Design review of a nanobody against a GIY-YIG domain-containing protein

The target was a GIY-YIG domain-containing protein from Sediminibacterium sp. KACHI17, possibly a single domain of it.

Target sequence: MAYYVYIIQSLSDNSFYKGFTESPLQRLAQHNNKESNFTSKKTPWKLVYVEELVSEKEALIREKNLKKAMVERIESLIMHPKNIINHFQ

Starting nanobody, numbered sequentially along the chain: QVKLQESGGGLVQPGGSLRLSCASSVPVSSLKGMGWYRQAPGKQRELVAGISLRGYIFYADSVKGRFTISRDDAKNTVFLQMNSLTTEDTAVYYCNARAIESLVLRDYWGQGTQVTVSS

Structure prediction before any mutation:
Amino acid sequence: MAYYVYIIQSLSDNSFYKGFTESPLQRLAQHNNKESNFTSKKTPWKLVYVEELVSEKEALIREKNLKKAMVERIESLIMHPKNIINHFQ
Amino acid sequence: QVKLQESGGGLVQPGGSLRLSCASSVPVSSLKGMGWYRQAPGKQRELVAGISLRGYIFYADSVKGRFTISRDDAKNTVFLQMNSLTTEDTAVYYCNARAIESLVLRDYWGQGTQVTVSS
């Protein structure tokens, strides 16, 4: 079973939100359908980063680290080869 | 529909320099970022350098200090200045752009330009 950390960016204020999921495109749709209280006020969201992890434990650790990352780091991750977002169409 | 056209490749001696260009069919300011990848025969395509929309720049360790990426918004073009070339830099170099399509970040690729470093 594949686990993913992801980053979405708000079209309304350009802020970032970081999470993990087993289904990045489904999770993006849930955010944009206001199915999460935390993100519902800043829809719509665009998906900008997906990274695969070998386990749920590794995904949780990675998510926590991404939540601490500064904007400069997030911008570099978006362009980084570990961003496998092109696998999700 | 971002279309990318690379130029500037060619044959060069070790220690030499080349400057690659990549023209974009859309304003580069409308892209989340652009970069250069390369692929040598029998190897996977690898990142060489990238520049984000906000101007953050990153390089592969193998090219740091030798290659410089830059962007000219007026010409809708990104450049890769390659100095102190070695035979290990021989590859097809691909321009890459990333843009949002249907709320998801997507990759766009050029056709590639050959760089050959040979004595």

All structures and binding effects described here came from computation, and none was measured.

Trial 1 made p.Arg98Ala in the binder's CDR3, where the arginine hydrogen-bonded to the backbone of target Ile78 and lay against target Met79. The variant was expected to bind far less avidly than the starting design and was dropped. It could not be placed reliably on the target, probably because alanine was too short to reach this end of the target helix.

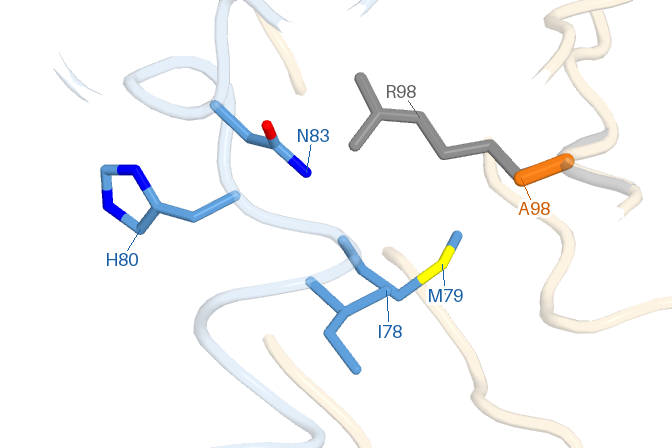
The p.Arg98Ala variant is laid onto the earlier pose, with the old side chain gray, the new one orange, and target Ile78, Met79, His80 and Asn83 blue. Each close-up shows one of several predicted models, with close polar atoms joined by dashes; the description keeps to bonds found in a majority of the models.

Trial 2 introduced p.Asn96Tyr at a CDR3 position that only grazed target Met79. In the model, this appeared to leave the binder much worse at binding, and it was set aside. No dependable complex emerged, suggesting too little room for an aromatic ring.

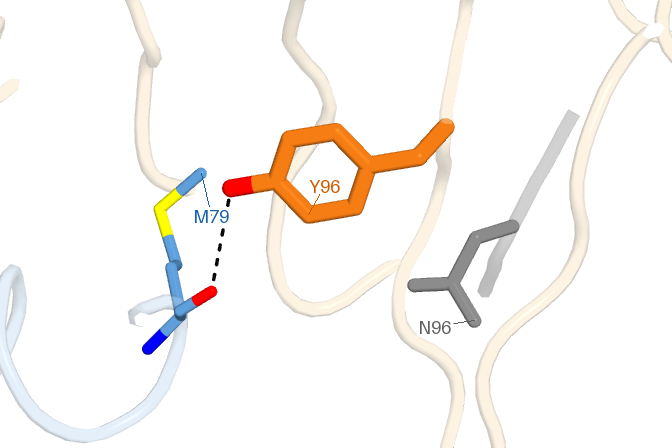
The p.Asn96Tyr mutation is shown beside target Met79.

Trial 3 tested p.Lys32Arg in CDR1. The lysine hydrogen-bonded to target Gln9 and sat near the like charge of target Lys46. Predicted affinity increased, and the variant became the best design so far. Arg32 kept both relationships and added a salt bridge to target Glu75, which its longer, broader side chain was probably better able to reach.

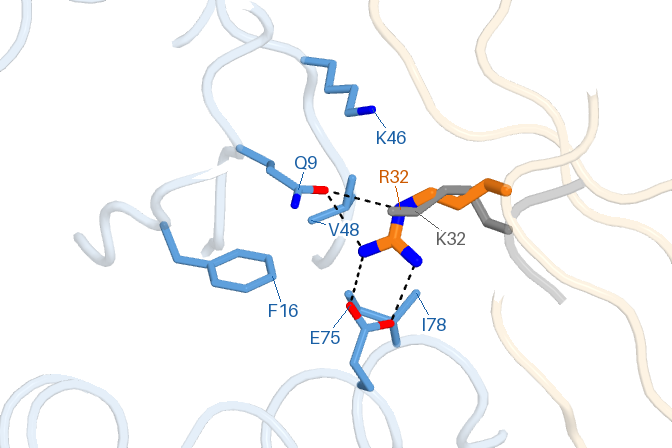
The p.Lys32Arg mutation is shown among target Gln9, Lys46, Glu75 and Ile78.

Trial 4 made p.Phe58Tyr in CDR2, where the phenylalanine rested on target Ser76. With this mutation, computed affinity held roughly steady, and it was not adopted. Tyr58 lay against target Pro81 instead, while binder Arg32 picked up target Ile78 and binder Arg54 met target Glu75. The rearrangement seemed to trade one set of contacts for another of similar worth.

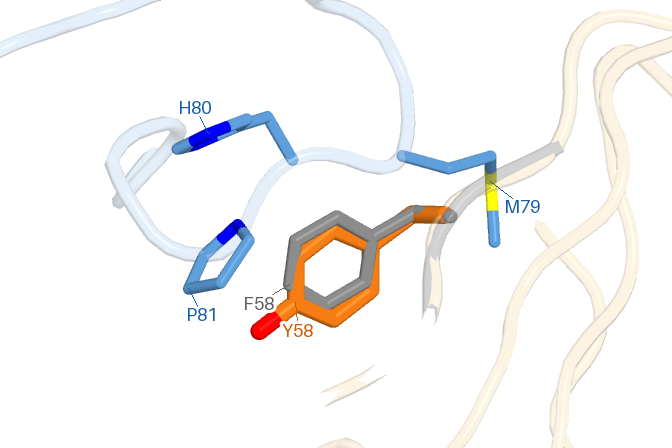
The p.Phe58Tyr mutation is shown near target Met79, His80 and Pro81, with the old binder laid onto the new pose.

Trial 5 replaced the same phenylalanine, still against target Ser76, through p.Phe58Leu. When this entered the best design so far, modelled binding improved, and the mutation was carried forward. Leu58 touched both Ser76 and Met79 on the target. A compact aliphatic side chain may have fitted the helix surface better than a flat ring.

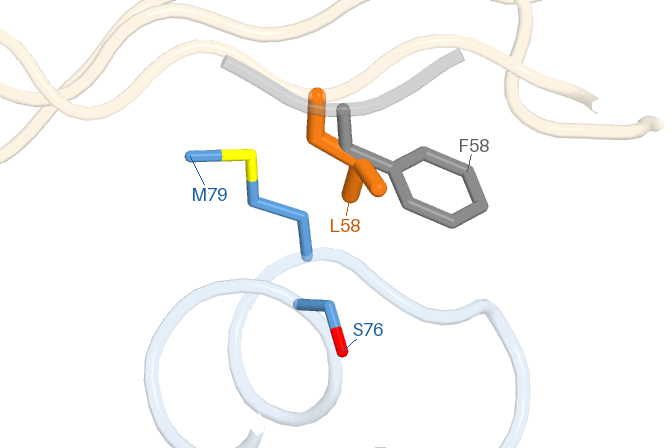
The p.Phe58Leu mutation is shown with target Ser76 and Met79.

Trial 6 combined p.Ile100Leu, p.Arg106Lys and p.Asp107Ser in CDR3. The original residues respectively leaned on target Lys46, leaned on target Gln89 and brushed target Asn86. The combination was predicted to weaken affinity and was discarded. Binder Leu100 and Ser102 formed backbone hydrogen bonds with target Lys46, while Lys106 and Ser107 made only faint contact. Binder Leu103 lost target Leu11, and binder Leu105 lost target Ile85. That lost hydrophobic contact may have outweighed the new bonds, though no single mutation could be blamed.

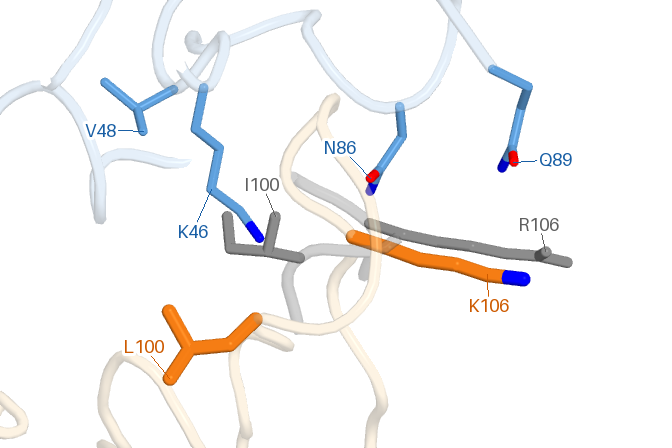
The p.Ile100Leu and p.Arg106Lys mutations are shown with target Lys46, Val48, Asn86 and Gln89.

Trial 7 tried p.Leu103Tyr in CDR3, where the leucine touched target Leu11 and made a main-chain hydrogen bond with target Leu47. This binder was expected to bind about as avidly as the best design so far, so leucine stayed. Tyr103 preserved both interactions and also reached target Pro44. The site apparently accepted a larger, mostly nonpolar side chain without rewarding it.

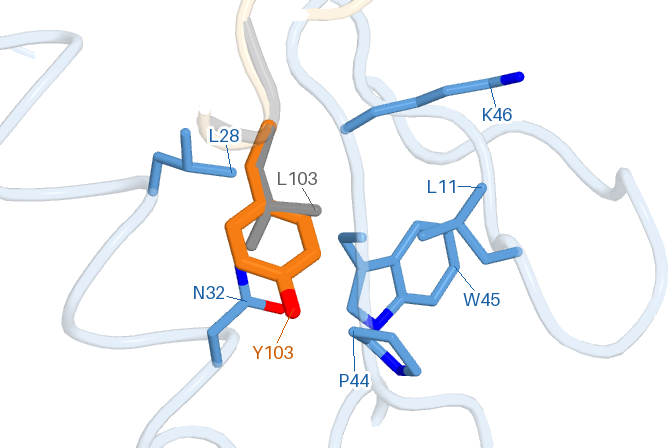
The p.Leu103Tyr mutation is shown with target Leu11, Pro44, Trp45 and Lys46.

Trial 8 made p.Leu58Trp, replacing the CDR2 leucine that contacted target Ser76 and Met79. In the model, the mutation left the binder worse at binding, and it was not kept. Trp58 lay on target His80 and Pro81, and binder Arg32 and Arg54 gained the contacts seen with Tyr58. However, binder Tyr37 lost its hydrogen bond to the backbone of target Met79, and binder Tyr56 lost target Val71. The bulky indole probably shifted the binder along the helix.

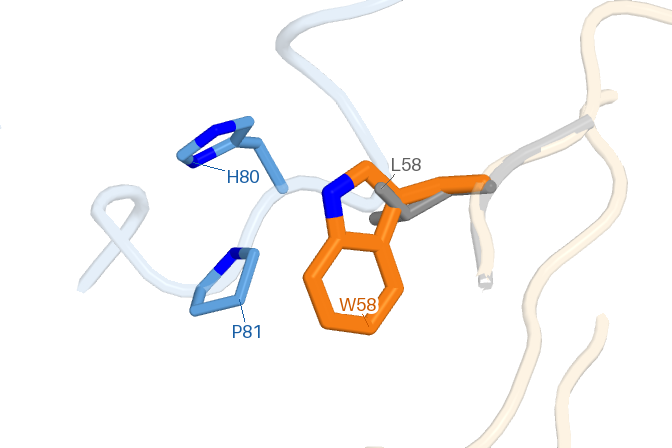
The p.Leu58Trp mutation is shown beside target His80 and Pro81, with the old binder laid onto the new pose.

Trial 9 brought together p.Gly50Arg in CDR2 with p.Arg98Lys and p.Val104Ile in CDR3. Binder Gly50 skimmed target Met79, Arg98 bonded to the backbone of target Ile78, and Val104 sat against target Leu47 and Ile85. Predicted affinity decreased sharply, and the variant was rejected. It had no trustworthy binding position. A long, charged residue in place of glycine could have crowded target Met79, but the trial did not separate the mutations.

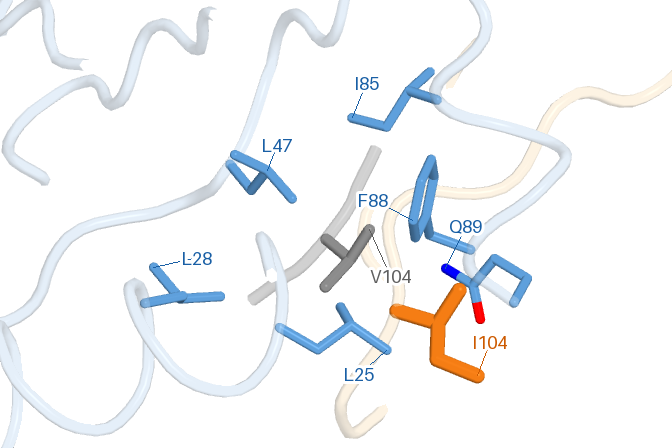
The p.Val104Ile mutation is shown near target Leu25, Leu47, Ile85 and Phe88, with the variant laid onto the earlier pose.

Trial 10 combined p.Ile51Gln and p.Tyr56Arg in CDR2 with p.Arg98Met in CDR3. Binder Ile51 brushed target Met79, Tyr56 covered target Val71, Glu72 and Glu75, and Arg98 bonded to the backbone of target Ile78. With these introduced, computed affinity fell steeply, and none was retained. The model could not settle on a complex. Losing both an aromatic surface and a hydrogen-bond donor may have hurt, but the individual effects were unresolved.

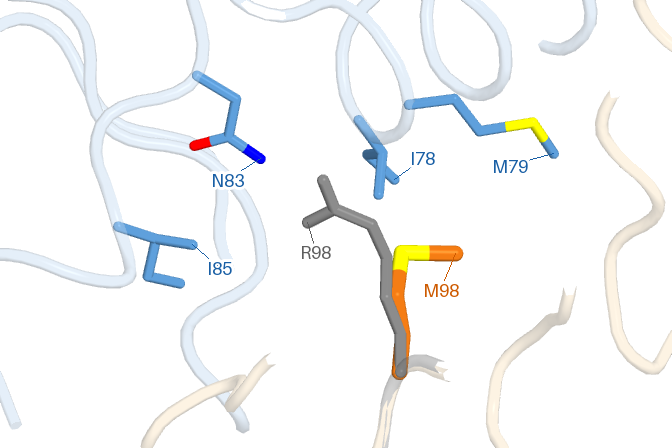
The p.Arg98Met mutation is shown near target Ile78, Met79, Asn83 and Ile85, with the variant laid onto the earlier pose.

Trial 11 introduced p.Leu103Asp at the CDR3 residue that touched target Leu11 and paired with the backbone of target Leu47. Modelled binding declined greatly, and the best design so far stood. No reliable arrangement was found. Since leucine and tyrosine both served here, a short, charged side chain probably suited this hydrophobic patch poorly.

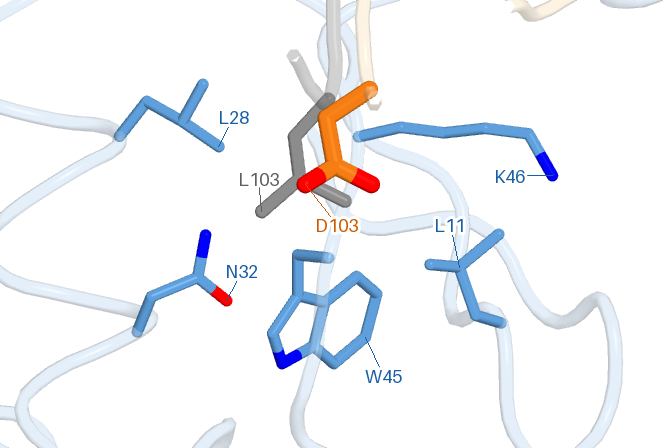
The p.Leu103Asp mutation is shown with target Leu11, Leu28, Trp45 and Lys46.

Trial 12 joined p.Gly50Arg, p.Arg98Lys and p.Leu105Met. As before, binder Gly50 lay just within reach of target Met79, and Arg98 bonded to target Ile78. Leu105 in CDR3 paired with the backbone of target Leu47 and nestled against target Val48 and Ile85. The set was predicted to weaken affinity severely and was dropped. Again the binder's placement was uncertain. This trial shared both p.Gly50Arg and p.Arg98Lys with trial 9, so neither could yet be singled out.

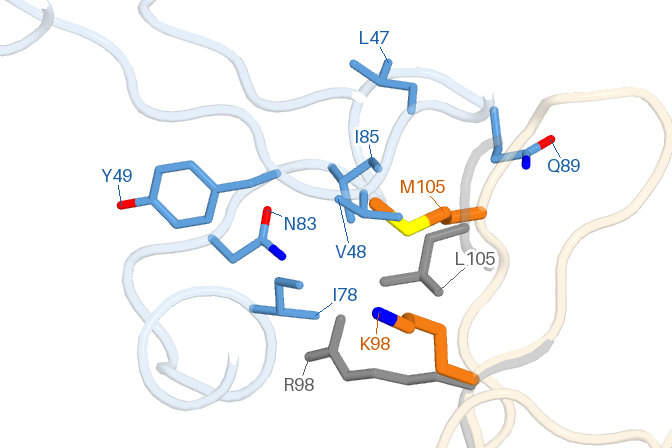
The p.Leu105Met and p.Arg98Lys mutations are shown near target Leu47, Val48, Ile78 and Ile85, with the variant laid onto the earlier pose.

Trial 13 tested p.Tyr56Arg alone, removing the CDR2 ring that spanned target Val71, Glu72 and Glu75. The variant was expected to bind much less avidly than the best design so far and went no further. Arg56 touched target Glu72 and hydrogen-bonded to target Ser76, but gave up the other ring contacts, and binder Tyr37 lost its bond to target Met79. Despite the nearby glutamates, broad coverage of the helix seemed to matter more than positive charge.

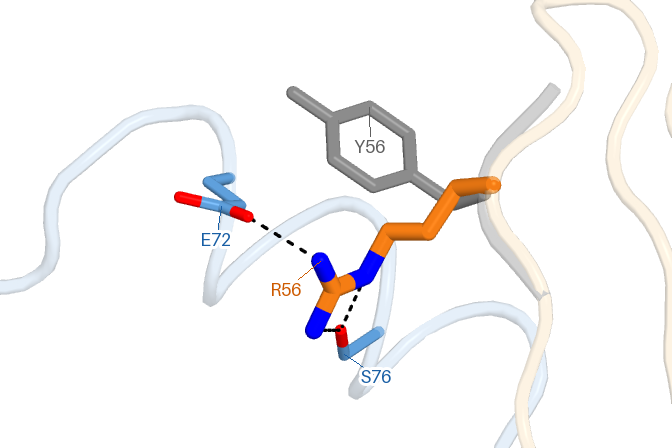
The p.Tyr56Arg mutation is shown with target Glu72 and Ser76, with the old binder laid onto the new pose.

Trial 14 made p.Arg98Lys alone, at the CDR3 residue bonded to the backbone of target Ile78. In the model, this left the binder better at binding, and it became the best design so far. Lys98 lacked that hydrogen bond but lay against target Ile78 and Met79. Its slimmer chain may have fitted more closely while retaining reach and charge. This result made p.Gly50Arg the likelier cause of the losses in trials 9 and 12, although it was never tested alone.

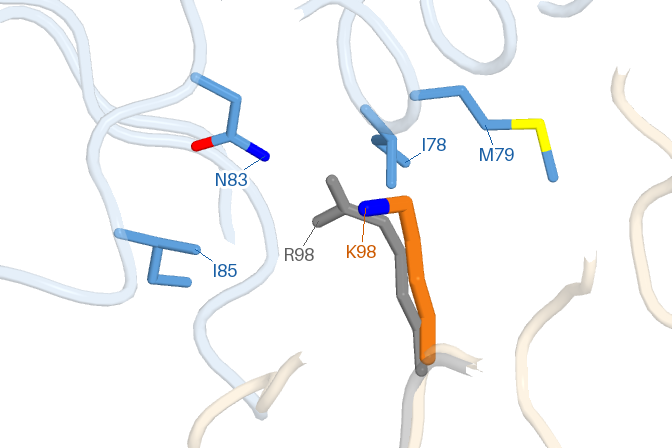
The p.Arg98Lys mutation is shown with target Ile78, Met79, Asn83 and Ile85.

Trial 15 combined p.Gly33Ser in CDR1 with p.Arg106Lys and p.Asp107Tyr in CDR3. Binder Gly33 had slight contact with target Met79, and Arg106 with target Asn86. Asp107 lay against that asparagine and held it through side-chain and backbone hydrogen bonds. Predicted affinity increased, and all three mutations were carried forward. Ser33 pressed against target Met79, Tyr107 covered target Ile85 and Asn86, and Lys106 had no consistent partner. Binder Leu58 gained target His80, while binder Tyr37 and Lys98 lost their interactions with target Met79. Added surface contact may have outweighed the lost hydrogen bonds, but the credit could not be divided.

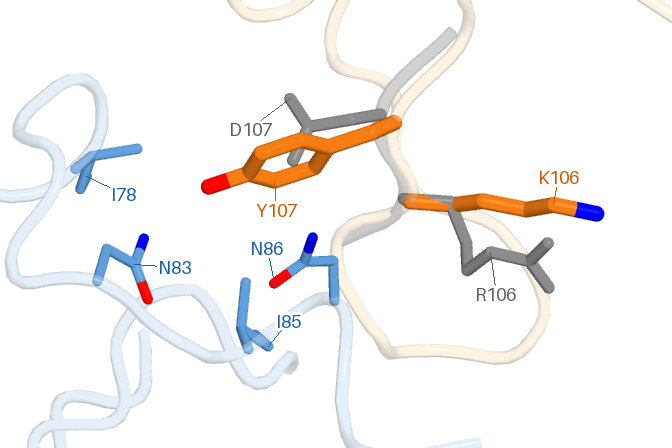
The p.Asp107Tyr and p.Arg106Lys mutations are shown with target Ile78, Asn83, Ile85 and Asn86.

Trial 16 isolated p.Ile100Leu, at the CDR3 position resting on target Lys46. With it, computed affinity fell a long way, and isoleucine was retained. Leu100 touched target Lys46 and Val48, and both it and binder Ser102 made backbone hydrogen bonds with that lysine. Binder Arg32 also moved away from the lysine's like charge. These apparent gains explained the result poorly. As in trial 6, binder Leu103 lost target Leu11, hinting that the β-branched isoleucine helped hold the loop in shape.

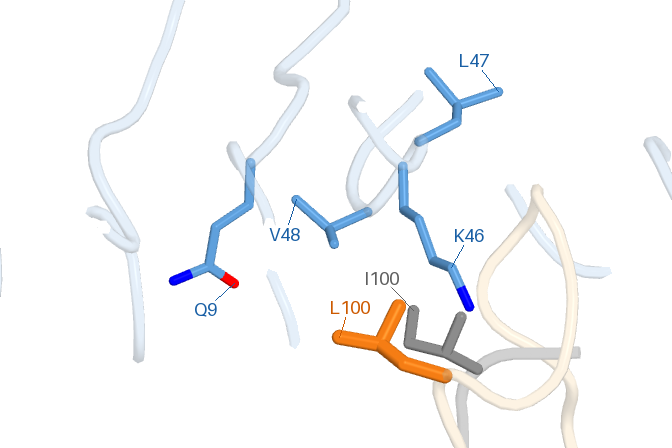
The p.Ile100Leu mutation is shown with target Gln9, Lys46, Leu47 and Val48.

Trial 17 made p.Leu105His in CDR3, where leucine paired with the backbone of target Leu47 and contacted target Val48 and Ile85. Modelled binding declined drastically, and the mutation was discarded. The variant could not be positioned with any certainty. A polar, rigid imidazole was probably a poor match for these aliphatic neighbours.

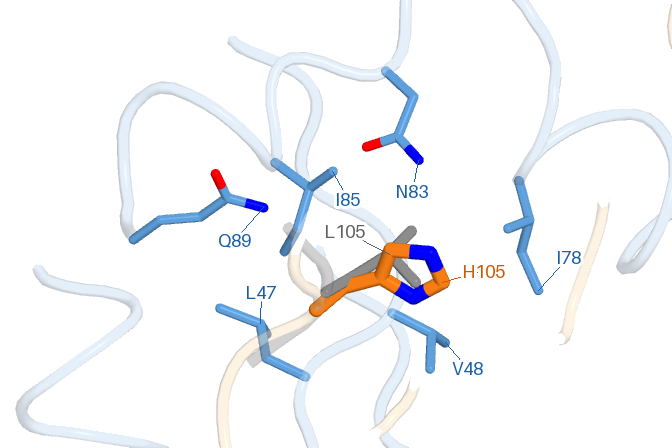
The p.Leu105His mutation is shown with target Leu47, Val48, Ile78 and Ile85.

Trial 18 tested p.Val104Ile alone, at the CDR3 valine lying against target Leu47 and Ile85. The mutation was predicted to leave affinity essentially as it was, and valine stayed. Ile104 kept target Ile85 but exchanged target Leu47 for Leu25, apparently an even trade between hydrophobic contacts.

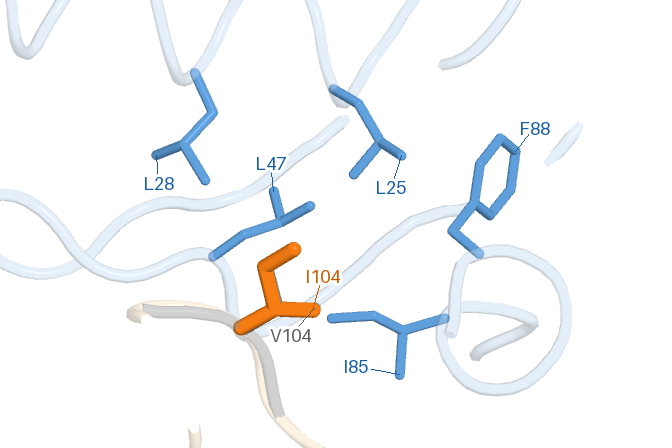
The p.Val104Ile mutation is shown with target Leu25, Leu47, Ile85 and Phe88.

Trial 19 introduced p.Ile51Thr in CDR2, where isoleucine only grazed target Met79. This binder was expected to bind less avidly than the best design so far and was not adopted. Thr51 had equally little contact. Binder Tyr37 regained its bond to target Met79, and binder Leu58 moved from target His80 to Ser76. These contacts did not explain the decline, though a smaller, polar residue may have supported CDR2 less well.

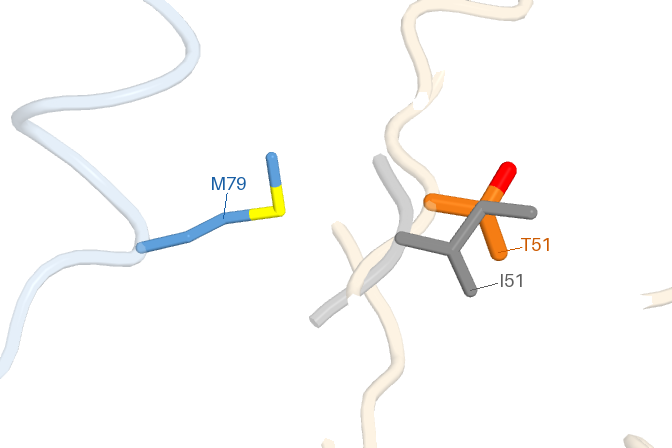
The p.Ile51Thr mutation is shown beside target Met79.

The best design overall came from trial 15 and carried p.Lys32Arg, p.Gly33Ser, p.Phe58Leu, p.Arg98Lys, p.Arg106Lys and p.Asp107Tyr. It was predicted to bind far better than the starting nanobody, with a confidently modelled interface.

Final sequence: QVKLQESGGGLVQPGGSLRLSCASSVPVSSLRSMGWYRQAPGKQRELVAGISLRGYILYADSVKGRFTISRDDAKNTVFLQMNSLTTEDTAVYYCNAKAIESLVLKYYWGQGTQVTVSS

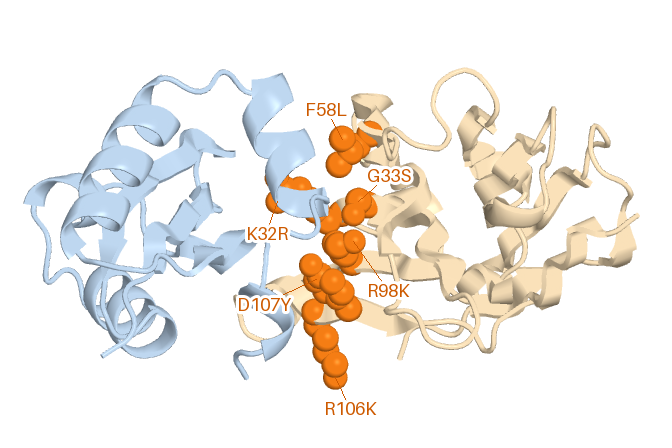
The whole final complex is shown with the target pale blue, the binder pale orange, and side chains that differ from the start as orange spheres.

The predictions favored a binder that gripped two neighbouring parts of this target. At the strand around target Leu47, binder positions 103 and 105 supplied main-chain hydrogen bonds, with hydrophobic side chains covering target Leu11, Val48 and Ile85. The preferred residues were isoleucine at 100, leucine or tyrosine at 103, valine or isoleucine at 104, and leucine at 105. Along the helix from target Val71 to Met79, the predictions favored arginine at binder position 32 to pair with target Glu75, tyrosine at 56, a compact leucine at 58, and a long, positive side chain at 98, preferably lysine. Binder Ser33 and Tyr107 added contact with target Met79 and Ile85 respectively, but were supported only as a group with Lys106.

The predictions argued against aspartate at binder position 103, histidine at 105, leucine at 100, alanine at 98, arginine at 56 and threonine at 51. They also disfavored bulk near target Met79, as with tryptophan at 58, tyrosine at 96 and probably arginine at 50. Apart from the salt bridge to target Glu75, they generally favored well-fitted nonpolar contact over additional hydrogen bonds.